Biochemist: What is the target, and where does the binder sit?

Structural biologist: It is subunit IIA of a PTS sugar transporter from Bacteroidota, possibly a single domain. The site is mostly helical, and the binder, an 86-residue minibinder, meets it with helices 1 and 3. All structures and binding effects here are computed, not measured.

Biochemist: The target sequence is: MISFSINIEDEIGFHARTASLFAKKASTFNSDIFVEFNGKKVSAKSTLSLMTLGVKSRDQIMLIAEGSDEKEAHEALVSYIKNNFKE

The starting binder is: SNLNMKGMTAKQILKLWDVQVPIIKYIRKVIKEEFGEEALKRDMKRQKKKFRRTLKFLKRRRAKADPEAADDYDITIDIVEKLIAQ

Co-folded model of the target and the binder:
């Protein structure tokens, strides 16, 4: 299990667009992936759940990955956030 | 109870659903907790009819959209489809 706090840079946090993009990217990995914010922990593979978190620009989230590819998933998703949900 | 999307841009519609999804999920949680799983199923079934009309509207707009608007419509369509699938 790998967990790390990340600030959402310059963009609009987890709104419909970014939640959709992040969930699709997270779904490419076998690991269970979670985002935790303000005492709520949701699957990062669920667009609808990510949208309920209320994460905005500059907010800090906890990204948690657990599974066979947890290191690759965590590194890829951290990079994706830091690159404003672009490859 | 009826969202008026007719006069809105693709971006405005996407932002509307950004607000609507948390509200829908909260109401579903309350219905389940207060009235049980069967009441929730009935409410969701009733809402599916409305969401299917929303999908029809969005898909018609998507078909004529420029690339940026098309992308916004695609995201909104996916969200509404996921709400139906729950």

Which target residues form the site?

Structural biologist: His15 lies in a loop, while Ala16, Arg17, Ser20, Thr47, Leu48, Met51 and Thr52 lie in helices. Every change we discuss is in the binder.

Biochemist: Leu14 and Val21, in helix 1, rest against the target's Ala16 and Arg17, and its Leu48 and Met51, respectively. Terminal Gln86 also meets Leu48. Would ordering Leu14Phe, Val21Ile and Gln86Ile give me a better predicted binder?

Structural biologist: No, a far worse one, with no reliable binding pose. Extra bulk may crowd helix 1, but no single change can be blamed.

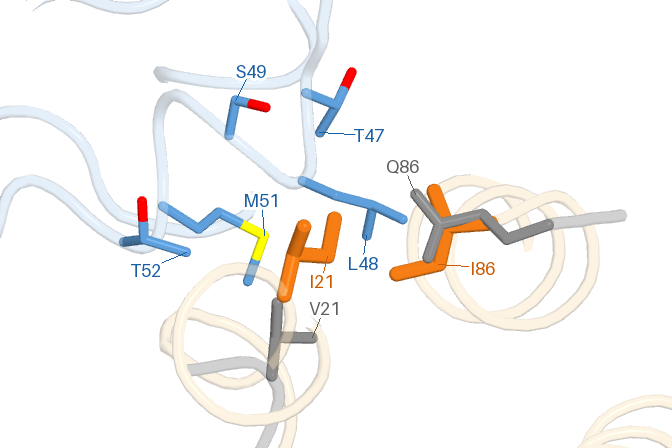
Val21Ile and Gln86Ile overlaid on the earlier pose near target Leu48 and Met51, with old side chains gray, new ones orange and target residues blue. Each close-up shows one of several predicted models, with close polar atoms joined by dashes; some don't hold up in repeat predictions, and the text doesn't count them.

Biochemist: Asp18, in helix 1, touches the target's His15 and Ala16 and hydrogen-bonds to the Ala16 backbone. Asp71, in helix 3, forms a salt bridge with target Arg17. Is predicted binding worse or better with Leu14Ile, Asp18His and Asp71Glu?

Structural biologist: Far worse, and the placement becomes uncertain. Histidine removes a carboxylate and glutamate lengthens another, so either polar contact could suffer.

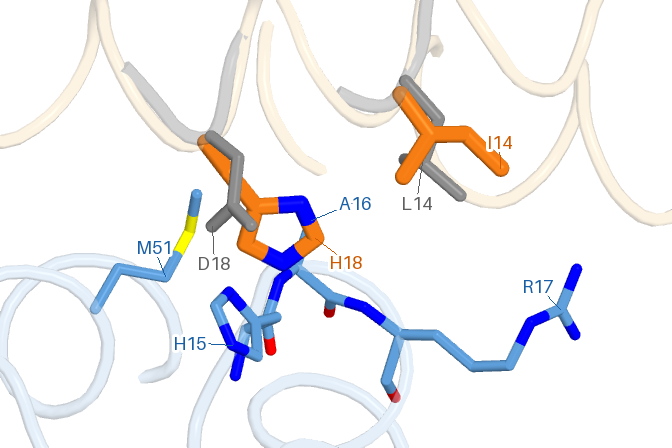
Asp18His and Leu14Ile overlaid on the earlier pose near target His15, Ala16 and Arg17.

Biochemist: In helix 3, Asp78 grazes target Thr47, and Ile79 lies against Ala16 and Met51. Would Leu14Tyr, Asp78Gly and Ile79Pro leave predicted binding any different?

Structural biologist: Yes, much weaker, with no convincing complex. Glycine and proline both tend to destabilize helices, though the tyrosine may contribute too.

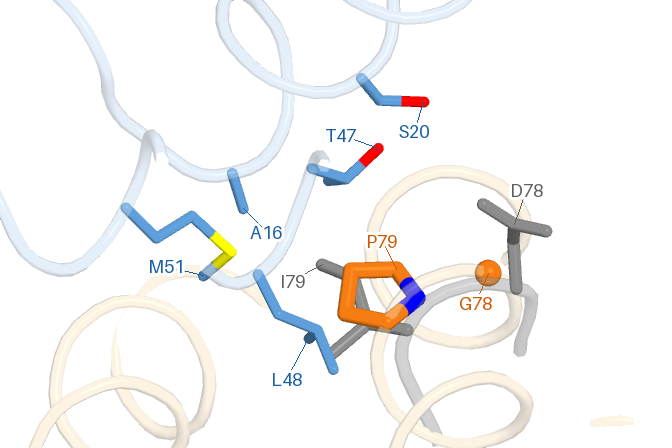
Ile79Pro and Asp78Gly overlaid on the earlier pose near target Ala16, Thr47 and Met51.

Biochemist: Pro22, in helix 1, brushes target Met51. In helix 3, Asp72 forms a salt bridge with target Arg17, and Ile75 leans on that arginine. Is a Pro22Ile, Asp72Glu, Ile75Glu variant likely to gain or lose affinity?

Structural biologist: Likely to lose a great deal, and no dependable pose emerges. More acid near an arginine sounds attractive, but Glu75 may sacrifice nonpolar packing and repel neighboring carboxylates.

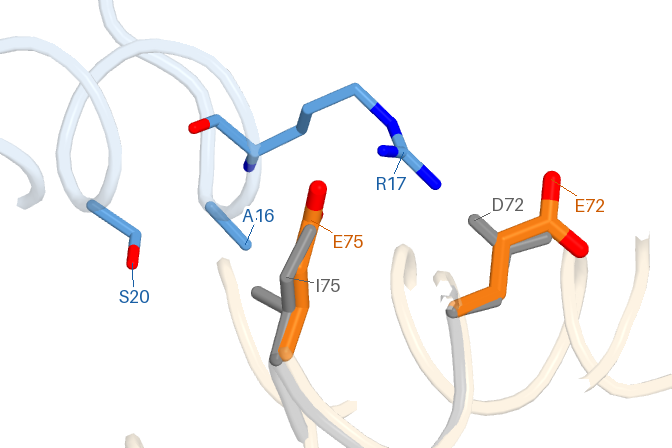
Ile75Glu and Asp72Glu overlaid on the earlier pose near target Ala16, Arg17 and Ser20.

Biochemist: Does Asp18Lys alone, at the residue bonded to the target's Ala16 backbone, render the binder less effective in the predictions?

Structural biologist: Yes, far less, and it has no clear placement. Aspartate can accept a hydrogen bond from a backbone amide. Lysine cannot, and it brings positive charge near target Arg17. This position probably needs a short acceptor.

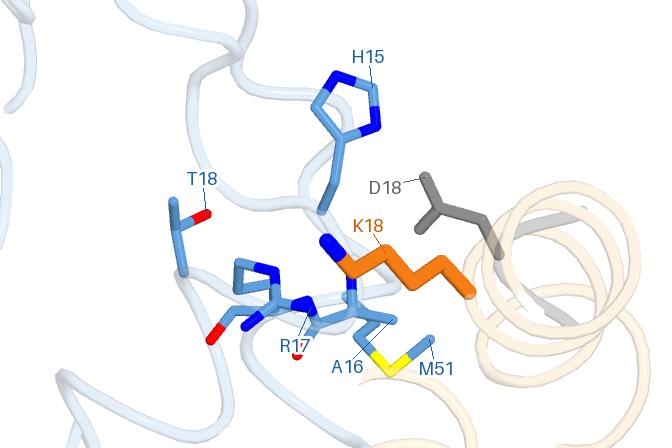
Asp18Lys overlaid on the earlier pose near target His15, Ala16 and Arg17.

Biochemist: Ile75, Ile79 and Gln86 cover the target from Ala16 and Arg17 across to Met51 and Leu48. In which direction do Ile75Leu, Ile79Ser and Gln86Glu push predicted binding?

Structural biologist: Sharply downward, leaving the pose unresolved. Small, polar serine may leave a gap in the nonpolar contact, although it isn't tested alone.

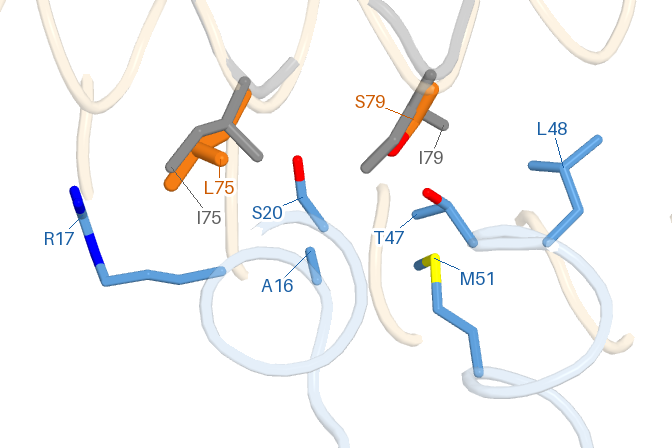
Ile79Ser and Ile75Leu overlaid on the earlier pose near target Ala16, Arg17 and Met51.

Biochemist: Lys25, in helix 1, sits against target Thr52. Would ordering Lys25Leu give me a better predicted binder than I have now?

Structural biologist: Yes, a better one. Leu25 keeps Thr52 and also reaches target Leu48, while binder Val21 loses its Leu48 contact. A nonpolar side chain probably suits this greasy patch better than a charged one. This becomes the best design so far, and the change carries forward.

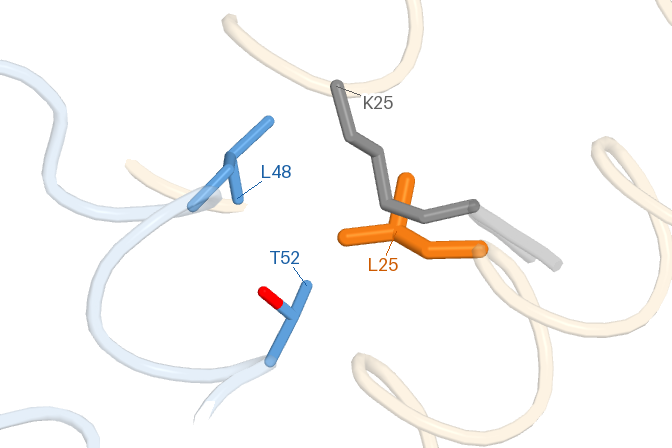
Lys25Leu beside target Leu48 and Thr52.

Biochemist: In helix 3, Asp72 pairs with target Arg17, Ile75 now touches both Ala16 and Arg17, and Leu83 meets Leu48. Is modelled binding worse or better with Asp72Leu, Ile75Leu and Leu83Tyr?

Structural biologist: Far worse, without a trustworthy pose. Leu72 cannot form a salt bridge, and Tyr83 may be too large.

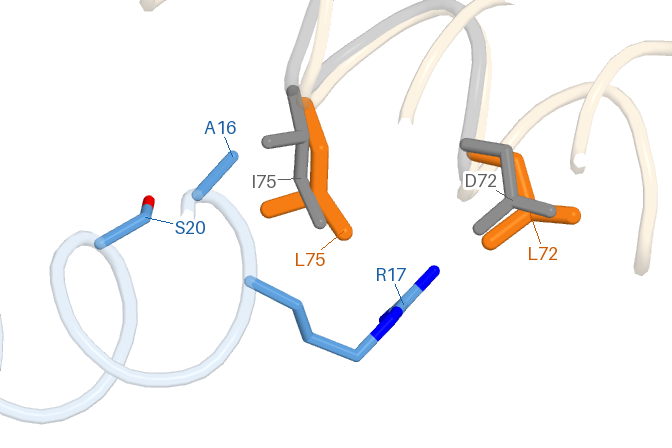
Ile75Leu and Asp72Leu overlaid on the earlier pose near target Ala16 and Arg17.

Biochemist: Asp71 and Ile75 both engage target Arg17, and Lys82, further along helix 3, rests on Leu48. Would Asp71Tyr, Ile75Gln and Lys82Leu leave predicted binding any different from the best design so far?

Structural biologist: Yes, far weaker, and the docking is uncertain. Losing both a charge partner and nonpolar cover for Arg17 could explain it. We can't judge Leu82 separately.

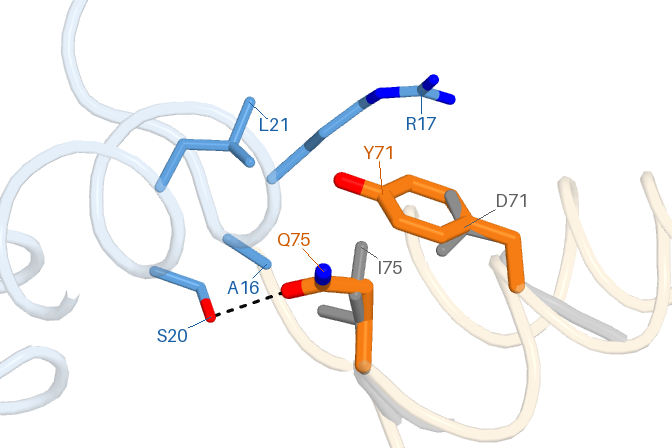
Ile75Gln and Asp71Tyr near target Ala16, Arg17 and Ser20.

Biochemist: Ile75, Ile79 and Leu83 form a nonpolar stripe facing the target's Ala16, Arg17, Met51 and Leu48. Is an Ile75Asp, Ile79Met, Leu83Phe variant likely to gain or lose affinity?

Structural biologist: Likely to lose heavily, with no settled pose. The stripe acquires a charge and changes shape, and either could spoil its fit.

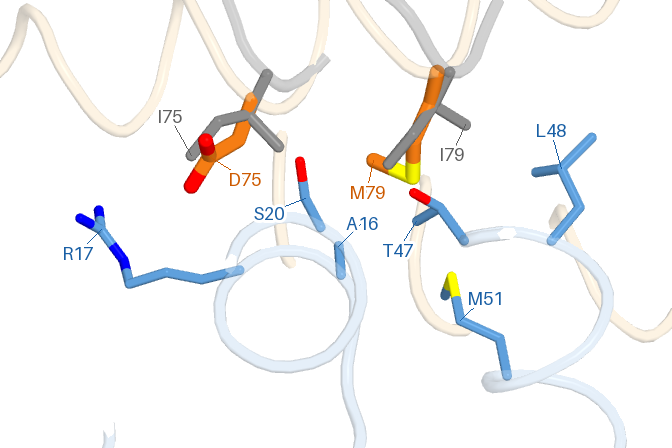
Ile79Met and Ile75Asp near target Ala16, Arg17 and Met51.

Biochemist: Does Ile79Phe alone, against the target's Ala16 and Met51, make the binder less effective as modelled?

Structural biologist: Yes, much less, and no credible complex appears. Phenylalanine is hydrophobic too, so shape probably matters here, with too little room for a ring.

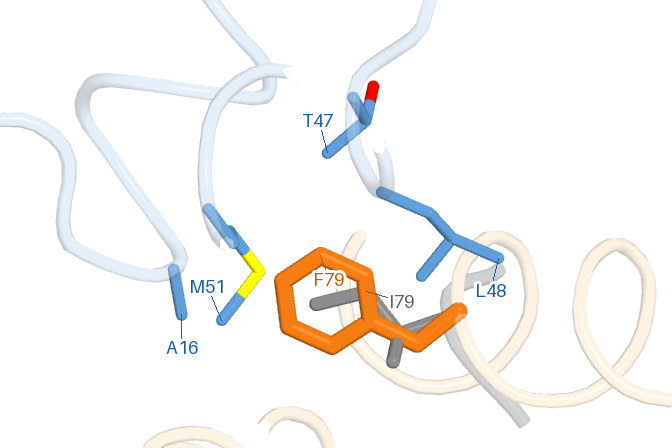
Ile79Phe near target Ala16, Thr47, Leu48 and Met51.

Biochemist: The binder's Trp17, in helix 1, just brushes target Met51. Leu25 covers Leu48 and Thr52, and Ile75 covers Ala16 and Arg17. In which direction do Trp17Phe, Leu25Met and Ile75Leu push predicted binding?

Structural biologist: Upward, giving a new best design so far, and all three carry forward. Each keeps its predecessor's partners. Binder Val21 regains Leu48, while Asp18 stops packing against Ala16 but keeps its hydrogen bond, and Ile79 loses Met51. Subtle repacking may explain the gain, though no one change earns the credit. It also suggests that Leu75 was not the main problem in earlier variants.

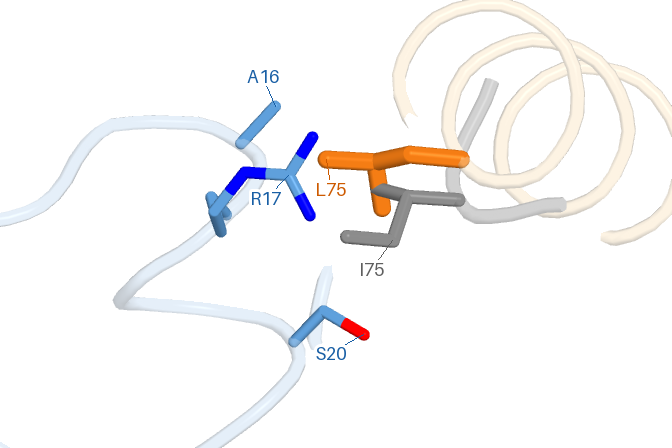
Ile75Leu beside target Ala16, Arg17 and Ser20.

Biochemist: Lys50, in helix 2, has no consistent contact with the target. Would ordering Lys50Ile give me a better predicted binder?

Structural biologist: No, a roughly equivalent one. Isoleucine also stays clear of the target, which probably explains it. Lys50 remains.

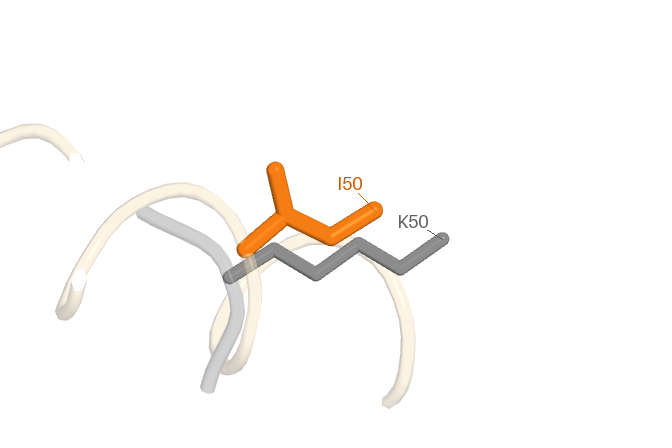
Lys50Ile, with no target residue near enough to show.

Biochemist: Binder Phe17 grazes target Met51, Asp18 touches His15 and bonds to the Ala16 backbone, and Leu83 meets Leu48. Is predicted binding worse or better with Phe17Lys, Asp18Glu and Leu83Ala?

Structural biologist: Far worse, with no reliable pose. Glutamate keeps the charge but may overshoot the hydrogen bond, while the other changes strip away nonpolar surface.

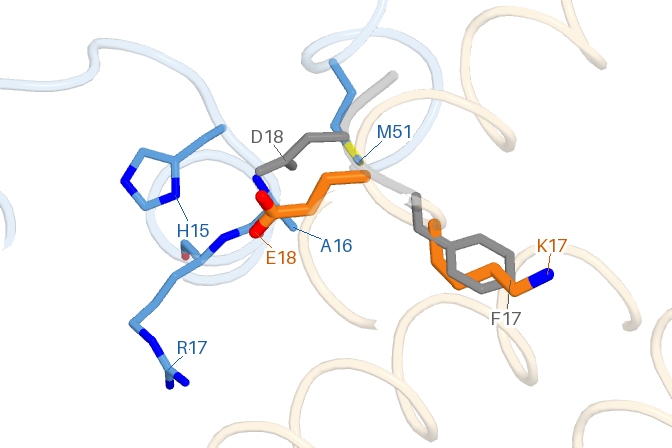
Asp18Glu and Phe17Lys overlaid on the earlier pose near target His15, Ala16 and Met51.

Biochemist: Glu34, Asp43 and Thr76, in helices 1, 2 and 3 respectively, make no lasting contact with the target. Would Glu34Thr, Asp43Tyr and Thr76Leu leave predicted binding any different?

Structural biologist: Yes, stronger. This is now the best design so far, and all three are kept. None gains a steady target contact, and binder Val21 loses Leu48 again, so the contacts don't explain the gain. An effect on the binder's own fold is possible.

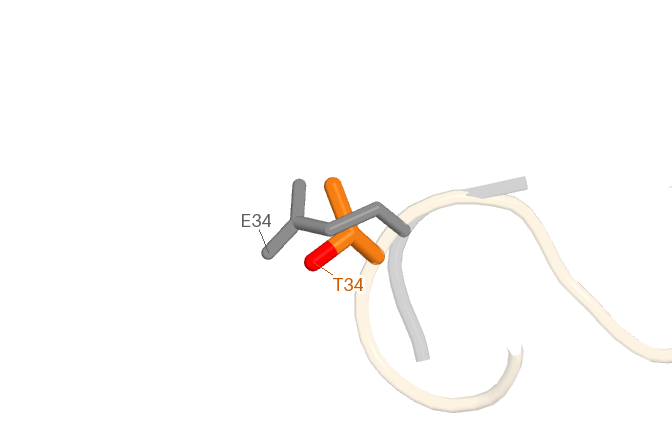
Glu34Thr, with no target residue near enough to show.

Biochemist: Leu14 now only skims target Ala16, Asp71 pairs with Arg17, and Leu83 rests on Leu48. Is a Leu14Asp, Asp71Glu, Leu83Phe variant likely to gain or lose affinity?

Structural biologist: Likely to lose a lot. Phe83 still meets Leu48 and Asp14 brushes Ala16 and Arg17, but Glu71 makes no salt bridge, and binder Leu75 loses Ala16. The bridge may depend on side-chain length as well as charge, though the changes aren't separated.

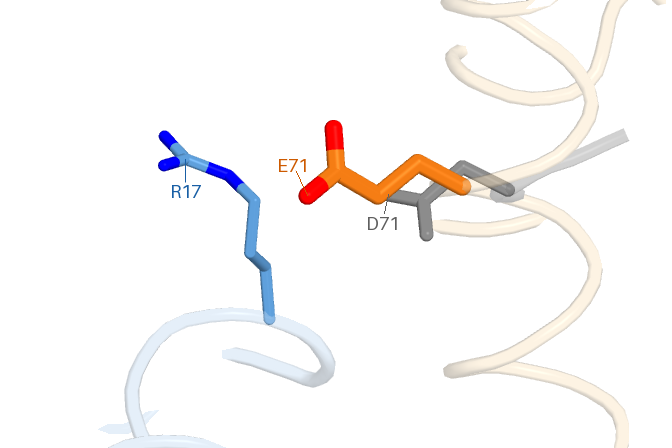
Asp71Glu near target Arg17.

Biochemist: Pro22 lightly touches the target's Met51 and Thr52, while Asp71 and Leu83 hold Arg17 and Leu48. Do Pro22Ala, Asp71Val and Leu83Met render the binder less effective in the predictions?

Structural biologist: Yes, far less, and its placement is unclear. Valine cannot pair with arginine, and removing the proline may reshape helix 1.

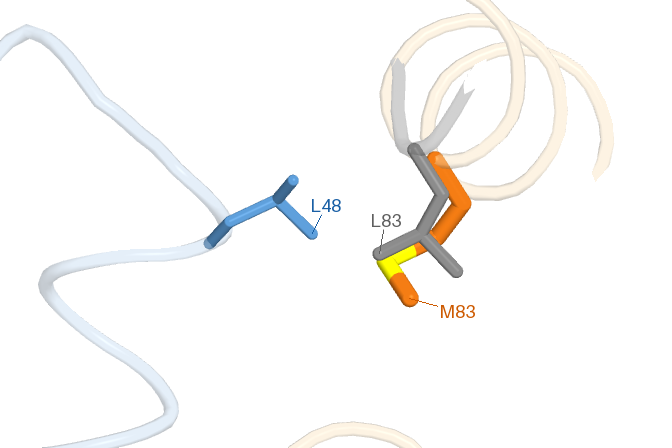
Leu83Met near target Leu48.

Biochemist: Which design comes out best overall?

Structural biologist: The one carrying Trp17Phe, Lys25Met, Glu34Thr, Asp43Tyr, Ile75Leu and Thr76Leu. It is predicted to bind far better than the start, with a confidently modelled interface.

Its sequence is: SNLNMKGMTAKQILKLFDVQVPIIMYIRKVIKETFGEEALKRYMKRQKKKFRRTLKFLKRRRAKADPEAADDYDLLIDIVEKLIAQ

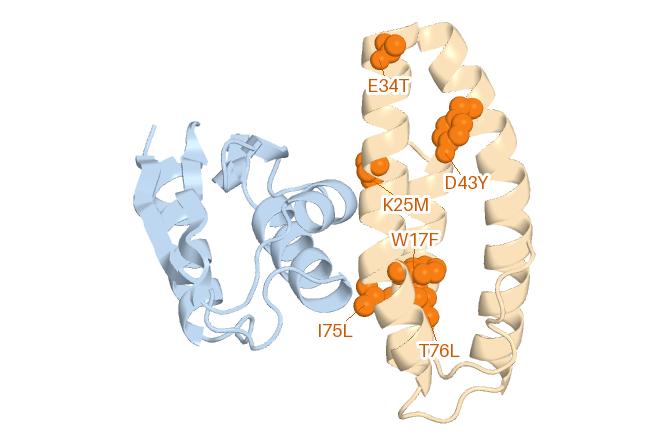
The final complex, with the target pale blue, the binder pale orange and side chains that differ from the start as orange spheres.

Biochemist: So what does this target want from a binder?

Structural biologist: The predictions favor short acidic side chains around the target's His15, Ala16 and Arg17. Binder Asp18 hydrogen-bonds to the Ala16 backbone, and Asp71 and Asp72 form salt bridges with Arg17.

Beside these, they favor nonpolar, nonaromatic side chains: Leu75 against the target's Ala16 and Arg17, Ile79 against Ala16, Val21 against Met51, leucine or methionine at 25 against Leu48 and Thr52, and Leu83 against Leu48. Binder Lys82 and Gln86 add further cover on Leu48, with Lys82 also reaching Thr47.

The clearest things to avoid are lysine at binder position 18 and phenylalanine at 79, each very damaging alone in the predictions. Replacing Leu14, Asp71, Asp72 or Leu83, or making 75 polar, also goes with poor predicted binding, but always alongside other changes, so those cautions are less certain.